Mutating a minibinder against a TIM barrel protein

The starting design is a 77-residue minibinder modelled against a TIM barrel protein from Actinomycetes. All structures and binding effects here come from computation, and none is measured in a laboratory.

Target: MRNELSVCVEMLFREFGDPMSARQLTAAKTAGINKVEFWLWRNKDIDAIERSLADTGLSVLSMVSQPQGHLVDPAQRNEFLQGVRESIPVAKRLEIPNLVVLSGNAREGVPDLEQREALTEALRAAAPLAEEAGVTLILEPLNTRVDHVGNYLDSTKVALDVLNDVDSPNIRLLYDLYHSVVMDEDPAEVLRGAGHLIGHVQIADHPGRHEPGSGGVDWKREIHALQAVGYSGGIGLEYTPSDGDSIKSLQHIREAITGA

Starting design: MIDLKKLSVKDAKKIADDYAKKNGLKDKFDIKDVFDILKFSDDGIKGLIFLSRDGVIIIDEKGNIEWKEPSDDDFIR

Modelled complex:
């Protein structure tokens, strides 16, 4: 496989320590990992992380801006933008290229078009911040069937339409295949013609959100679908090991997703 | 017993909101500030977690409801 793998340490390597702890990152590096991802930065010691990244040689591909400040709600737009402003210095310091952003919950009684327009407008307002800083905001659709009850953005097609309307090189898709397949999307169909909009990809198997090979996803087919749209970026592993052993879960991951 | 498969998001929010009001938690949980609603399963017991800025309400299928201090460790994607 030609795509570089990363691991989300909020889910993997938890048996070695708290997310982004020195012990956890050392274990990931010893296991042959070169790139990691994490979620929230506000609950972490950034000075300690910076030292651990220097000591291990690991790099970080993504983190989350913040979950508060729903993009679909104009009344929360300033909160969203402030979260981006506060996250950018952390991303720059840790050399993190991608900030994950989330739509927020669907608003009861509000027409879908109004929420989609608010989402687009929030991202348009954030685009200059991302562009000036040289970071990418990556919009992640989340599944509403298993994990995130009431989330607005659970459709890759809607996300891609929004990204086309925003039209900024620094606003891209985080295609989390796990969430996509939980919503019964076909990666080949939903990504057709849109490979240039994909900023990052994450994977886990379904059912269970465990390692590729543990569920029912046809990985050879779906990795081929990513390659067929021209995606050559990283693939983030964002799963809970099925038996609690992160290192064991990684031993056959390349074979599980490529057959090689 | 609460049937989480048939419970609407609107009805689940009402349960959480009513619990906060009945228990004097108005300044520690506001349903309008809920930024995520998560499904969970713990030892075979299913439930919902309402994440808000100032507090977390957890409802399980057995009808147990609790409030706890917010923690960034509650967040998942």
């Amino acid at each position: 496989m030609r795509n570089e793998l990363s691991v989300c340490v909020e889910m993997l390597f938890r048996e070695f320590g708290d997310p982004m702890s020195a012990r956890q990152l050392t274990a990931a590096k010893t296991a042959g990992i070169n790139k990691v991802e994490f979620w929230l930065w506000r609950n972490k010691d950034i000075d300690a992380i910076e030292r651990s990244l220097a000591d291990t040689g690991l790099s970080v591909l993504s983190m989350v801006s913040q979950p508060q400040g729903h993009l679909v709600d104009p009344a929360q737009r300033n909160e969203f933008l402030q979260g981006v402003r506060e996250s950018i210095p952390v991303a720059k310091r840790l050399e993190i290229p991608n900030l994950v952003v989330l739509s927020g919950n669907a608003r009861e009684g509000v027409p879908d078009l109004e929420q989609r327009e608010a989402l687009t407008e929030a991202l348009r307002a954030a685009a200059p911040l991302a562009e000036e800083a040289g970071v990418t905001l990556i919009l992640e659709p989340l599944n509403t069937r298993v994990d995130h009850v009431g989330n607005y953005l659970d459709s890759t097609k809607v996300a891609l339409d929004v990204l086309n309307d925003v039209d900024s090189p620094n606003i891209r898709l985080l295609y989390d295949l796990y969430h996509s397949v939980v919503m019964d999307e076909d990666p080949a169909e939903v990504l057709r013609g849109a490979g240039h909009l994909i900023g990052h990809v994450q994977i886990a198997d379904h059912p269970g959100r465990h390692e590729p090979g543990s569920g029912g996803v046809d990985w050879k087919r779906e990795i081929h679908a990513l390659q067929a749209v021209g995606y050559s970026g990283g693939i983030g592993l964002e799963y809970t090991p099925s038996d609690g052993d992160s290192i064991k879960s990684l031993q056959h991951i390349r074979e599980a997703i490529t057959g090689a | 017993m609460i049937d989480l498969k048939k419970l609407s998001v609107k009805d689940a929010k009402k349960i959480a909101d009513d619990y906060a009001k009945k228990n004097g938690l108005k300044d520690k949980f506001d349903i309008k500030d809920v930024f995520d609603i998560l499904k969970f399963s713990d030892d075979g017991i299913k439930g919902l977690i309402f994440l808000s800025r100032d507090g977390v309400i957890i409802i399980d299928e057995k009808g147990n409801i609790e409030w706890k201090e917010p923690s960034d460790d509650d967040f998942i994607r």

The binder's first strand runs along a target loop, with Ile37 and Lys39 making backbone hydrogen bonds to the target's Val149 and Asp147. On the same strand, Phe35 rests against the target's Pro67 and Gln68, while Asp36 and Leu38 meet its His148. The binder's tail, Phe75, Ile76 and Arg77, gathers around the target's Trp39. This design is the current lead at the outset.

What does isoleucine in place of Arg77 do? The mutant is predicted to bind better and becomes the current lead. Arginine forms salt bridges with the target's Glu140 and Glu238. Isoleucine gives these up but packs against the target's Trp39 and Leu142, keeping backbone hydrogen bonds to His179 and Arg209. Burying a charge means stripping away its water, a cost the salt bridges may not repay.

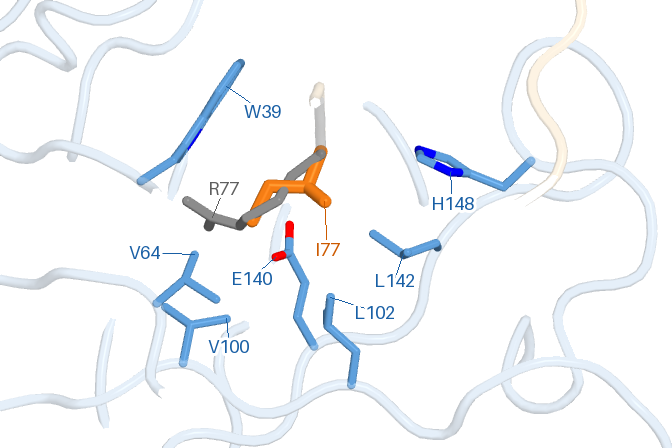
Isoleucine in place of Arg77 near the target's Trp39, Glu140 and Leu142, with the old side chain gray, the new one orange and target residues blue. The close-ups each come from a single predicted structure, whose polar contacts are dashed; only those that persist from model to model count as bonds in the text.

How do threonine in place of Phe35 and lysine in place of Leu38 fare? Predicted binding is weaker. Threonine still touches the target's Pro67 and Gln68, though it offers less surface. Lysine lies against the target's Asp147 instead of His148, and the binder's Lys39 loses its backbone bond to Asp147. Either mutation could be responsible.

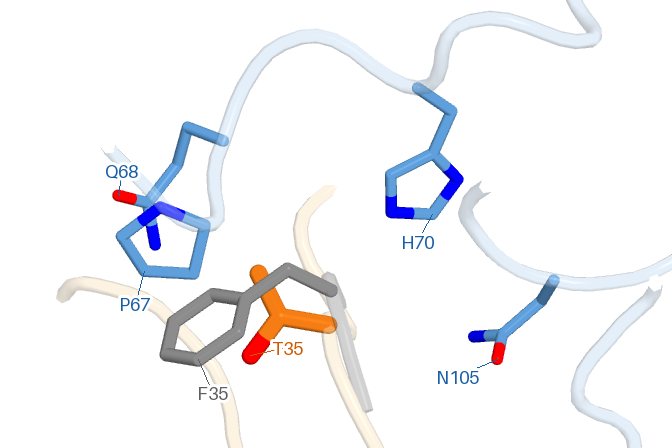
Threonine in place of Phe35, with the target's Pro67, Gln68 and His70.

What about leucine in place of Phe75? This mutant scores below the current lead. Phenylalanine spans the target's Trp39, Leu40, Val64 and Pro67, whereas leucine reaches only Leu40. Both are hydrophobic, so the ring's size and flat shape probably make the difference.

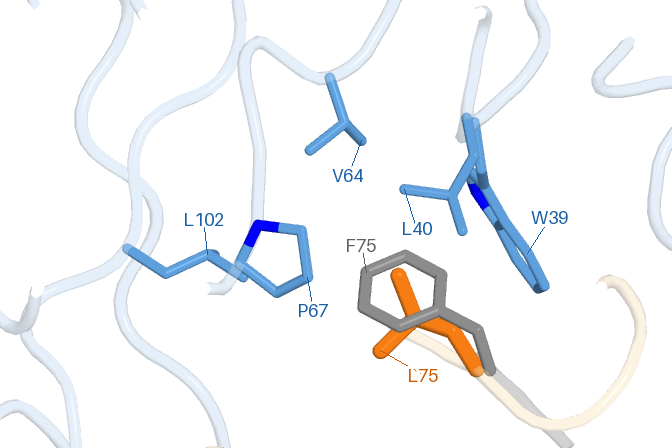
Leucine in place of Phe75, with the target's Trp39, Leu40, Val64 and Pro67.

What follows from valine in place of Ile31 and serine in place of Asp72? Predicted affinity rises, and both mutations carry forward. Position 31 has no lasting target contact either way. Serine stays against the target's Asn43 but lacks the hydrogen bond aspartate makes to it in the preceding lead. These contacts do not explain the gain.

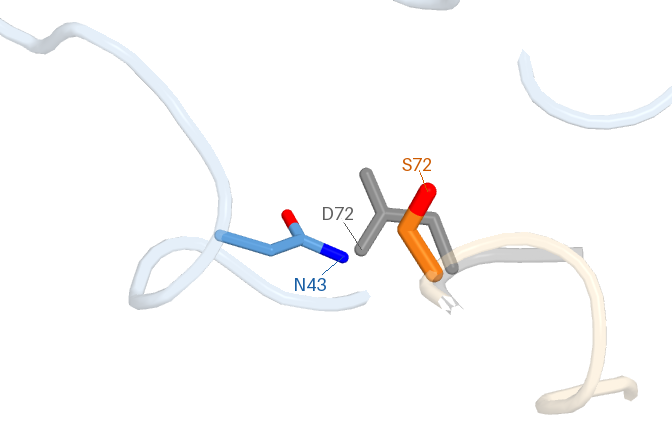
Serine in place of Asp72, beside the target's Asn43.

How does a mutant do with leucine in place of Ile37, leucine in place of Ile76 and glycine in place of Ile77? It is predicted to bind far worse. No reliable bound arrangement emerges, so new contacts cannot be read. Glycine removes the side chain that meets the target's Trp39 and Leu142, but the leucines also reshape contacts, at Val149 and Trp39, and may contribute.

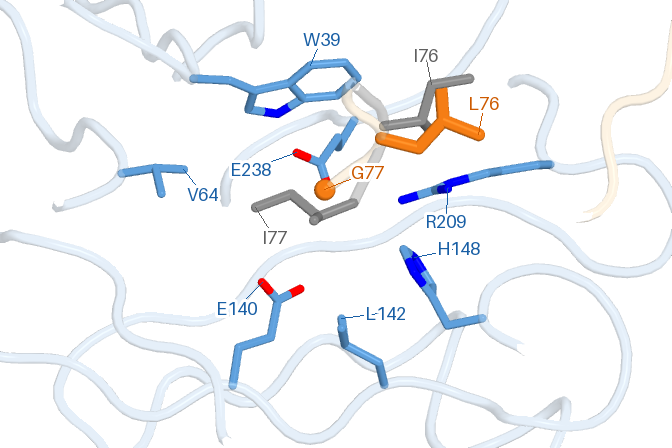
Glycine in place of Ile77 and leucine in place of Ile76, with the target's Trp39, Leu142 and His148.

What happens with glutamine in place of Ser72 and arginine in place of Ile77? Predicted affinity falls sharply. Glutamine extends to the target's Leu40 and Arg42 and bonds to the backbone of Asn43. Arginine regains its salt bridges and loses the target's Leu142. The drop fits the earlier preference for isoleucine, although glutamine's share is unknown.

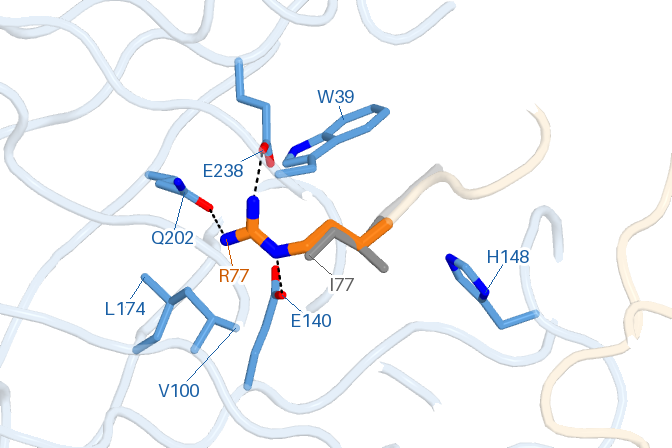
Arginine in place of Ile77, with the target's Trp39, Glu140 and Glu238.

What is the effect of tryptophan in place of Phe35, isoleucine in place of Lys39 and histidine in place of Phe75? The mutant scores far below the current lead, and its placement on the target is uncertain. Isoleucine cannot replace lysine's side-chain bond to the backbone of the target's Arg145, histidine brings polarity to a hydrophobic patch, and tryptophan adds bulk near the target's Pro67. Any of these might matter.

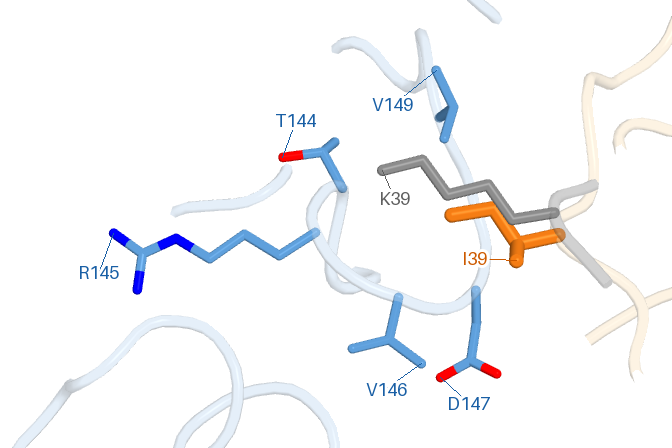
Isoleucine in place of Lys39, with the target's Arg145, Val146, Asp147 and Val149.

How about leucine in place of Phe35, phenylalanine in place of Leu38 and glutamate in place of Lys39? Together they are predicted to weaken binding greatly. Positions 35 and 38 keep their partners, but glutamate only grazes the target loop that lysine holds. A negative charge near the target's Asp147 is a plausible cause, though it is not tested alone.

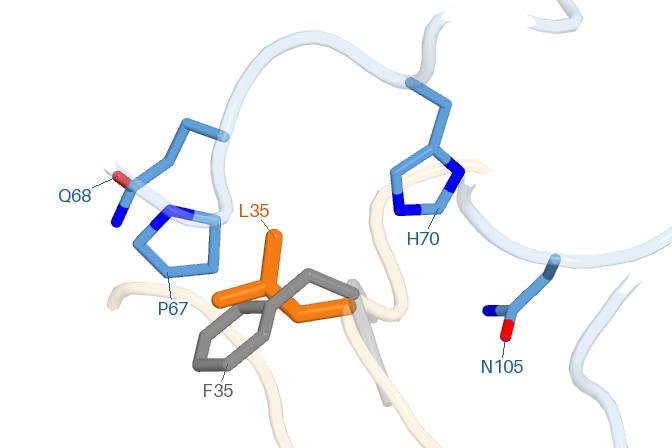
Leucine in place of Phe35, with the target's Pro67, Gln68 and His70.

What comes of glutamate in place of Asp36 and glutamine in place of Ile76? Predicted binding is much weaker. Glutamate still bonds to the target's His148 and glutamine still lies against its Trp39, so the contacts give no clear reason. A longer acid may be harder to hold still, and a polar amide may suit the tryptophan ring less well.

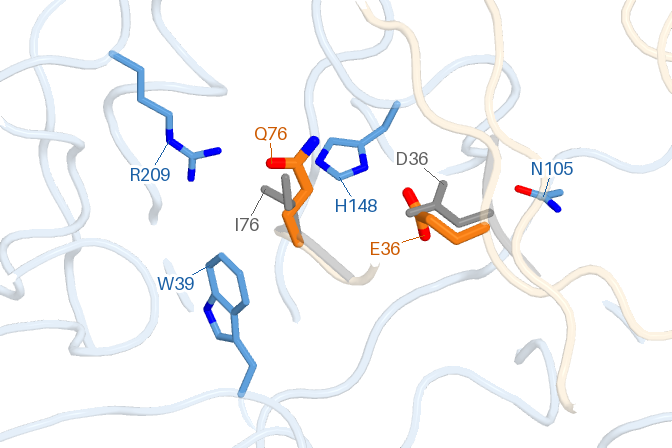
Glutamine in place of Ile76 and glutamate in place of Asp36, with the target's Trp39 and His148.

What does tryptophan in place of Asp36 do? It is predicted to weaken binding. The ring touches the target's Leu102, Leu142 and His148, but aspartate's hydrogen bond is gone. The binder's Ile37 also loses its backbone pairing, Leu38 leaves the target's His148, and Ile77 leaves its Leu142. The bulk appears to unseat its neighbours.

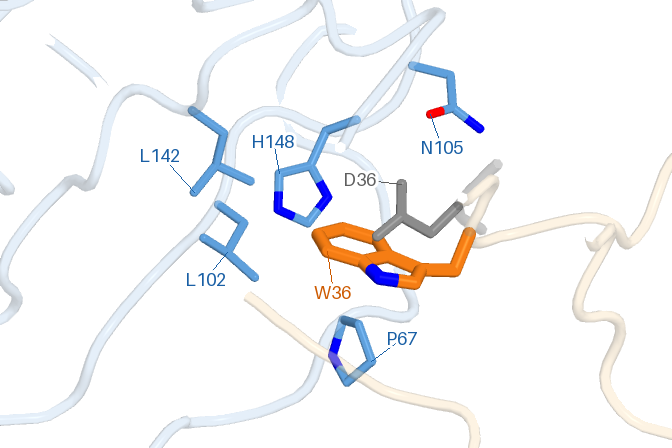
Tryptophan in place of Asp36, with the target's Leu102, Leu142 and His148.

How do leucine in place of Ala12, tyrosine in place of Phe35 and arginine in place of Lys39 compare? This mutant scores above the current lead and replaces it. Leu12, in the first helix, makes no regular target contact, and tyrosine keeps phenylalanine's partners. Arginine preserves the positive charge and backbone pairing, while its side chain bonds to the backbone of the target's Thr144 instead of Arg145. The binder's Ile77 also gains the target's Leu102. No single mutation can be credited.

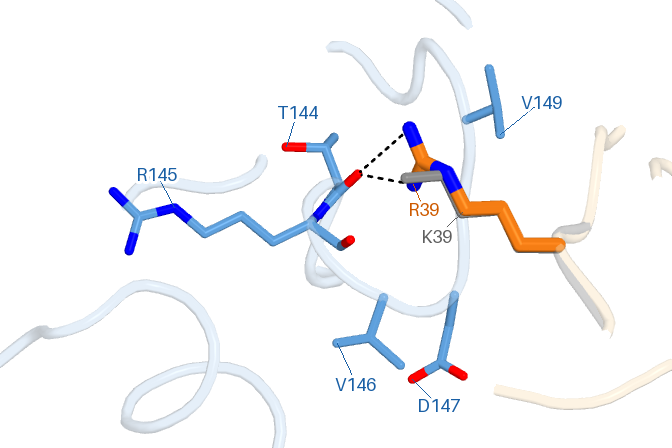
Arginine in place of Lys39, with the target's Thr144, Arg145 and Asp147.

What about proline in place of Lys26, leucine in place of Arg39 and arginine in place of Ile77? Predicted affinity drops steeply. Position 26 stays off the interface. Leucine keeps the packing against the target's Val146 and Val149 but loses the bond to Thr144. Arg77 again trades leucine contacts for salt bridges, so there are at least two possible costs.

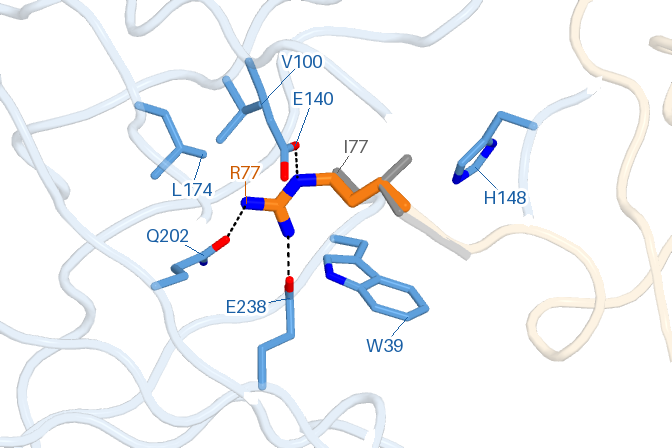
Arginine in place of Ile77, with the target's Trp39, Val100, Glu140 and Glu238.

What happens with tyrosine in place of Ser8, asparagine in place of Asp36 and glutamate in place of Arg53? The mutant is predicted to bind much worse, with no dependable pose. Ser8 has no steady target partner to lose. Asparagine removes a charge beside the target's His148, and glutamate could repel the target's Glu79, which Arg53 pairs with. Neither explanation is isolated.

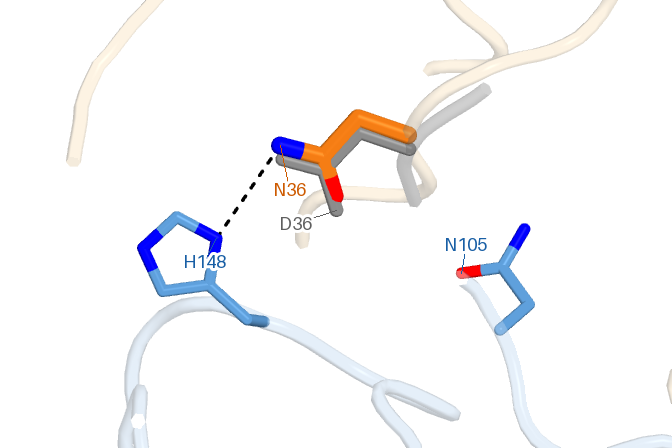
Asparagine in place of Asp36, with the target's Asn105 and His148.

How do glutamate in place of Asp36, tyrosine in place of Leu48 and aspartate in place of Ser72 fare? They score below the current lead. Glutamate keeps the bond to the target's His148, tyrosine on the second strand packs more fully against its Val149, and aspartate bonds to its Asn43. The binder's Ile77 loses the target's Leu102, but otherwise the contacts say little about the decline.

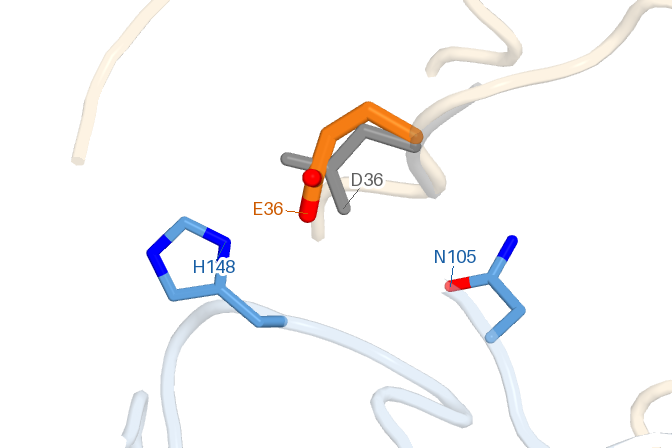
Glutamate in place of Asp36, with the target's Asn105 and His148.

What is the effect of leucine in place of Lys13 and lysine in place of Arg53? Predicted binding is about the same, and the current lead stays. Position 13 remains clear of the target, while lysine fails to keep the salt bridge to the target's Glu79. That bridge seems dispensable, unless Leu13 offsets its loss.

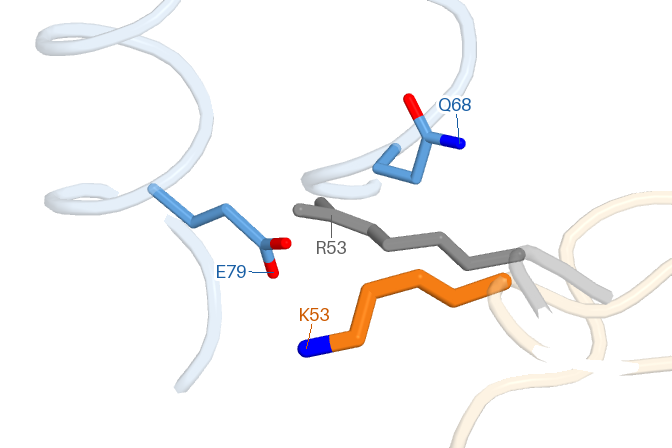
Lysine in place of Arg53, with the target's Gln68 and Glu79.

What follows from phenylalanine in place of Leu38, glutamine in place of Arg53 and valine in place of Ile76? Predicted affinity falls a long way. Phenylalanine spreads onto the target's Asp147, glutamine loses its Glu79, and valine meets its Trp39 with a smaller side chain. The binder's Arg39 also loses its bond to the target's Thr144. Since losing the salt bridge is tolerated in the previous mutant, positions 38 and 76 seem the likelier causes.

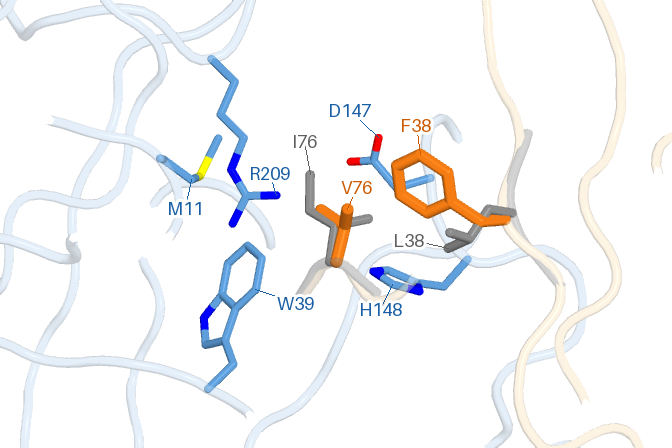
Valine in place of Ile76 and phenylalanine in place of Leu38, with the target's Trp39, Asp147 and His148.

How about methionine in place of Ile37 and isoleucine in place of Arg39? The pair is predicted to weaken binding markedly. Both keep their backbone pairing, and methionine adds contact with the target's Asn105 and Gly150. Isoleucine, however, cannot bond to the target's Thr144. That loss may matter, as may exchanging the strand-favoring Ile37 for a flexible methionine.

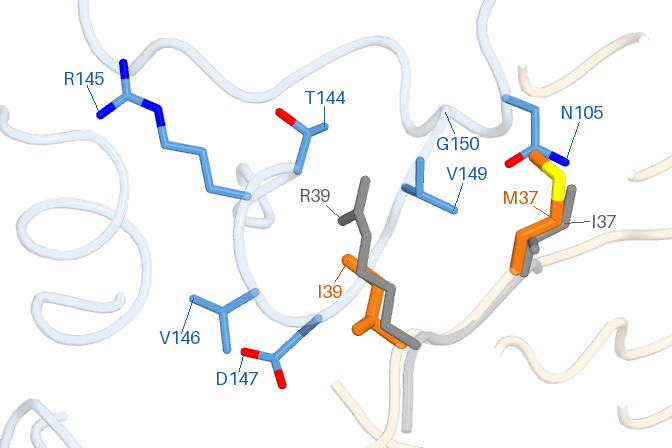
Isoleucine in place of Arg39 and methionine in place of Ile37, with the target's Thr144, Asp147 and Val149.

What comes of arginine in place of Tyr35, isoleucine in place of Leu38 and threonine in place of Ile77? The mutant scores far below the current lead and cannot be placed on the target with confidence. It removes the ring from the target's Pro67, alters the shape beside His148 and puts a smaller, polar group near Trp39. Their effects cannot be separated.

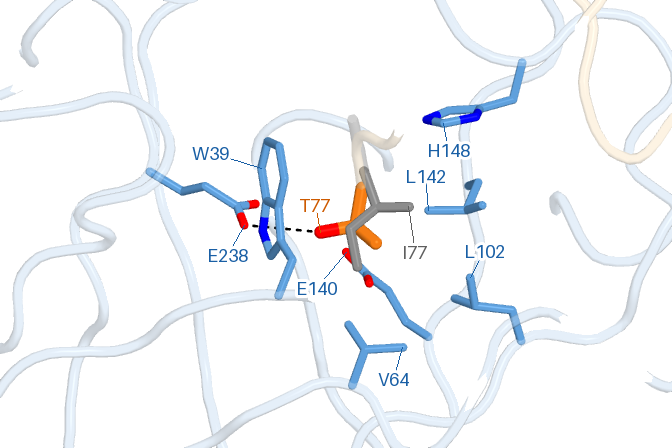
Threonine in place of Ile77, with the target's Trp39, Leu102 and Leu142.

The best design overall carries Leu12, Val31, Tyr35, Arg39, Ser72 and Ile77. It is predicted to bind far better than the starting design, with a confidently modelled interface.

Final design: MIDLKKLSVKDLKKIADDYAKKNGLKDKFDVKDVYDILRFSDDGIKGLIFLSRDGVIIIDEKGNIEWKEPSSDDFII

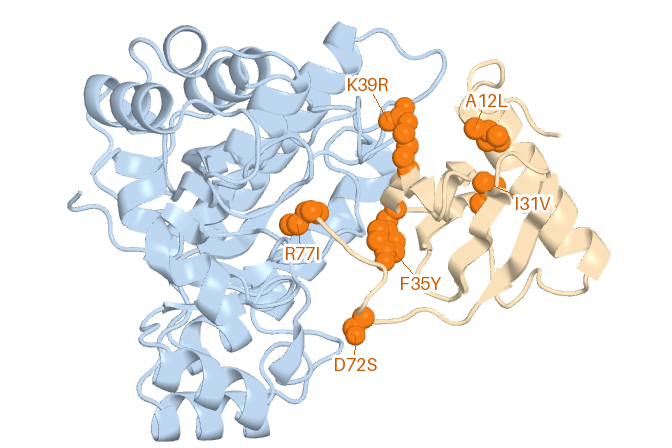
The final complex, with the target pale blue, the binder pale orange and side chains that differ from the start as orange spheres.

The predictions favor a binder that pairs a strand with the target's loop from Thr144 to Val149 and sets a hydrophobic tail around its Trp39. Single mutations give the clearest guidance: isoleucine over arginine at binder position 77, phenylalanine over leucine at 75, and aspartate over tryptophan at 36. Combined mutations suggest, less firmly, tyrosine or phenylalanine at 35, isoleucine at 37 and 76, leucine at 38, and a long, positive hydrogen-bond donor at 39. They argue against bulk that disturbs the strand, acidic or purely hydrophobic residues at 39, and shrinking the hydrophobic tail residues or making them polar. Extra salt bridges and added contacts do not by themselves bring stronger predicted binding.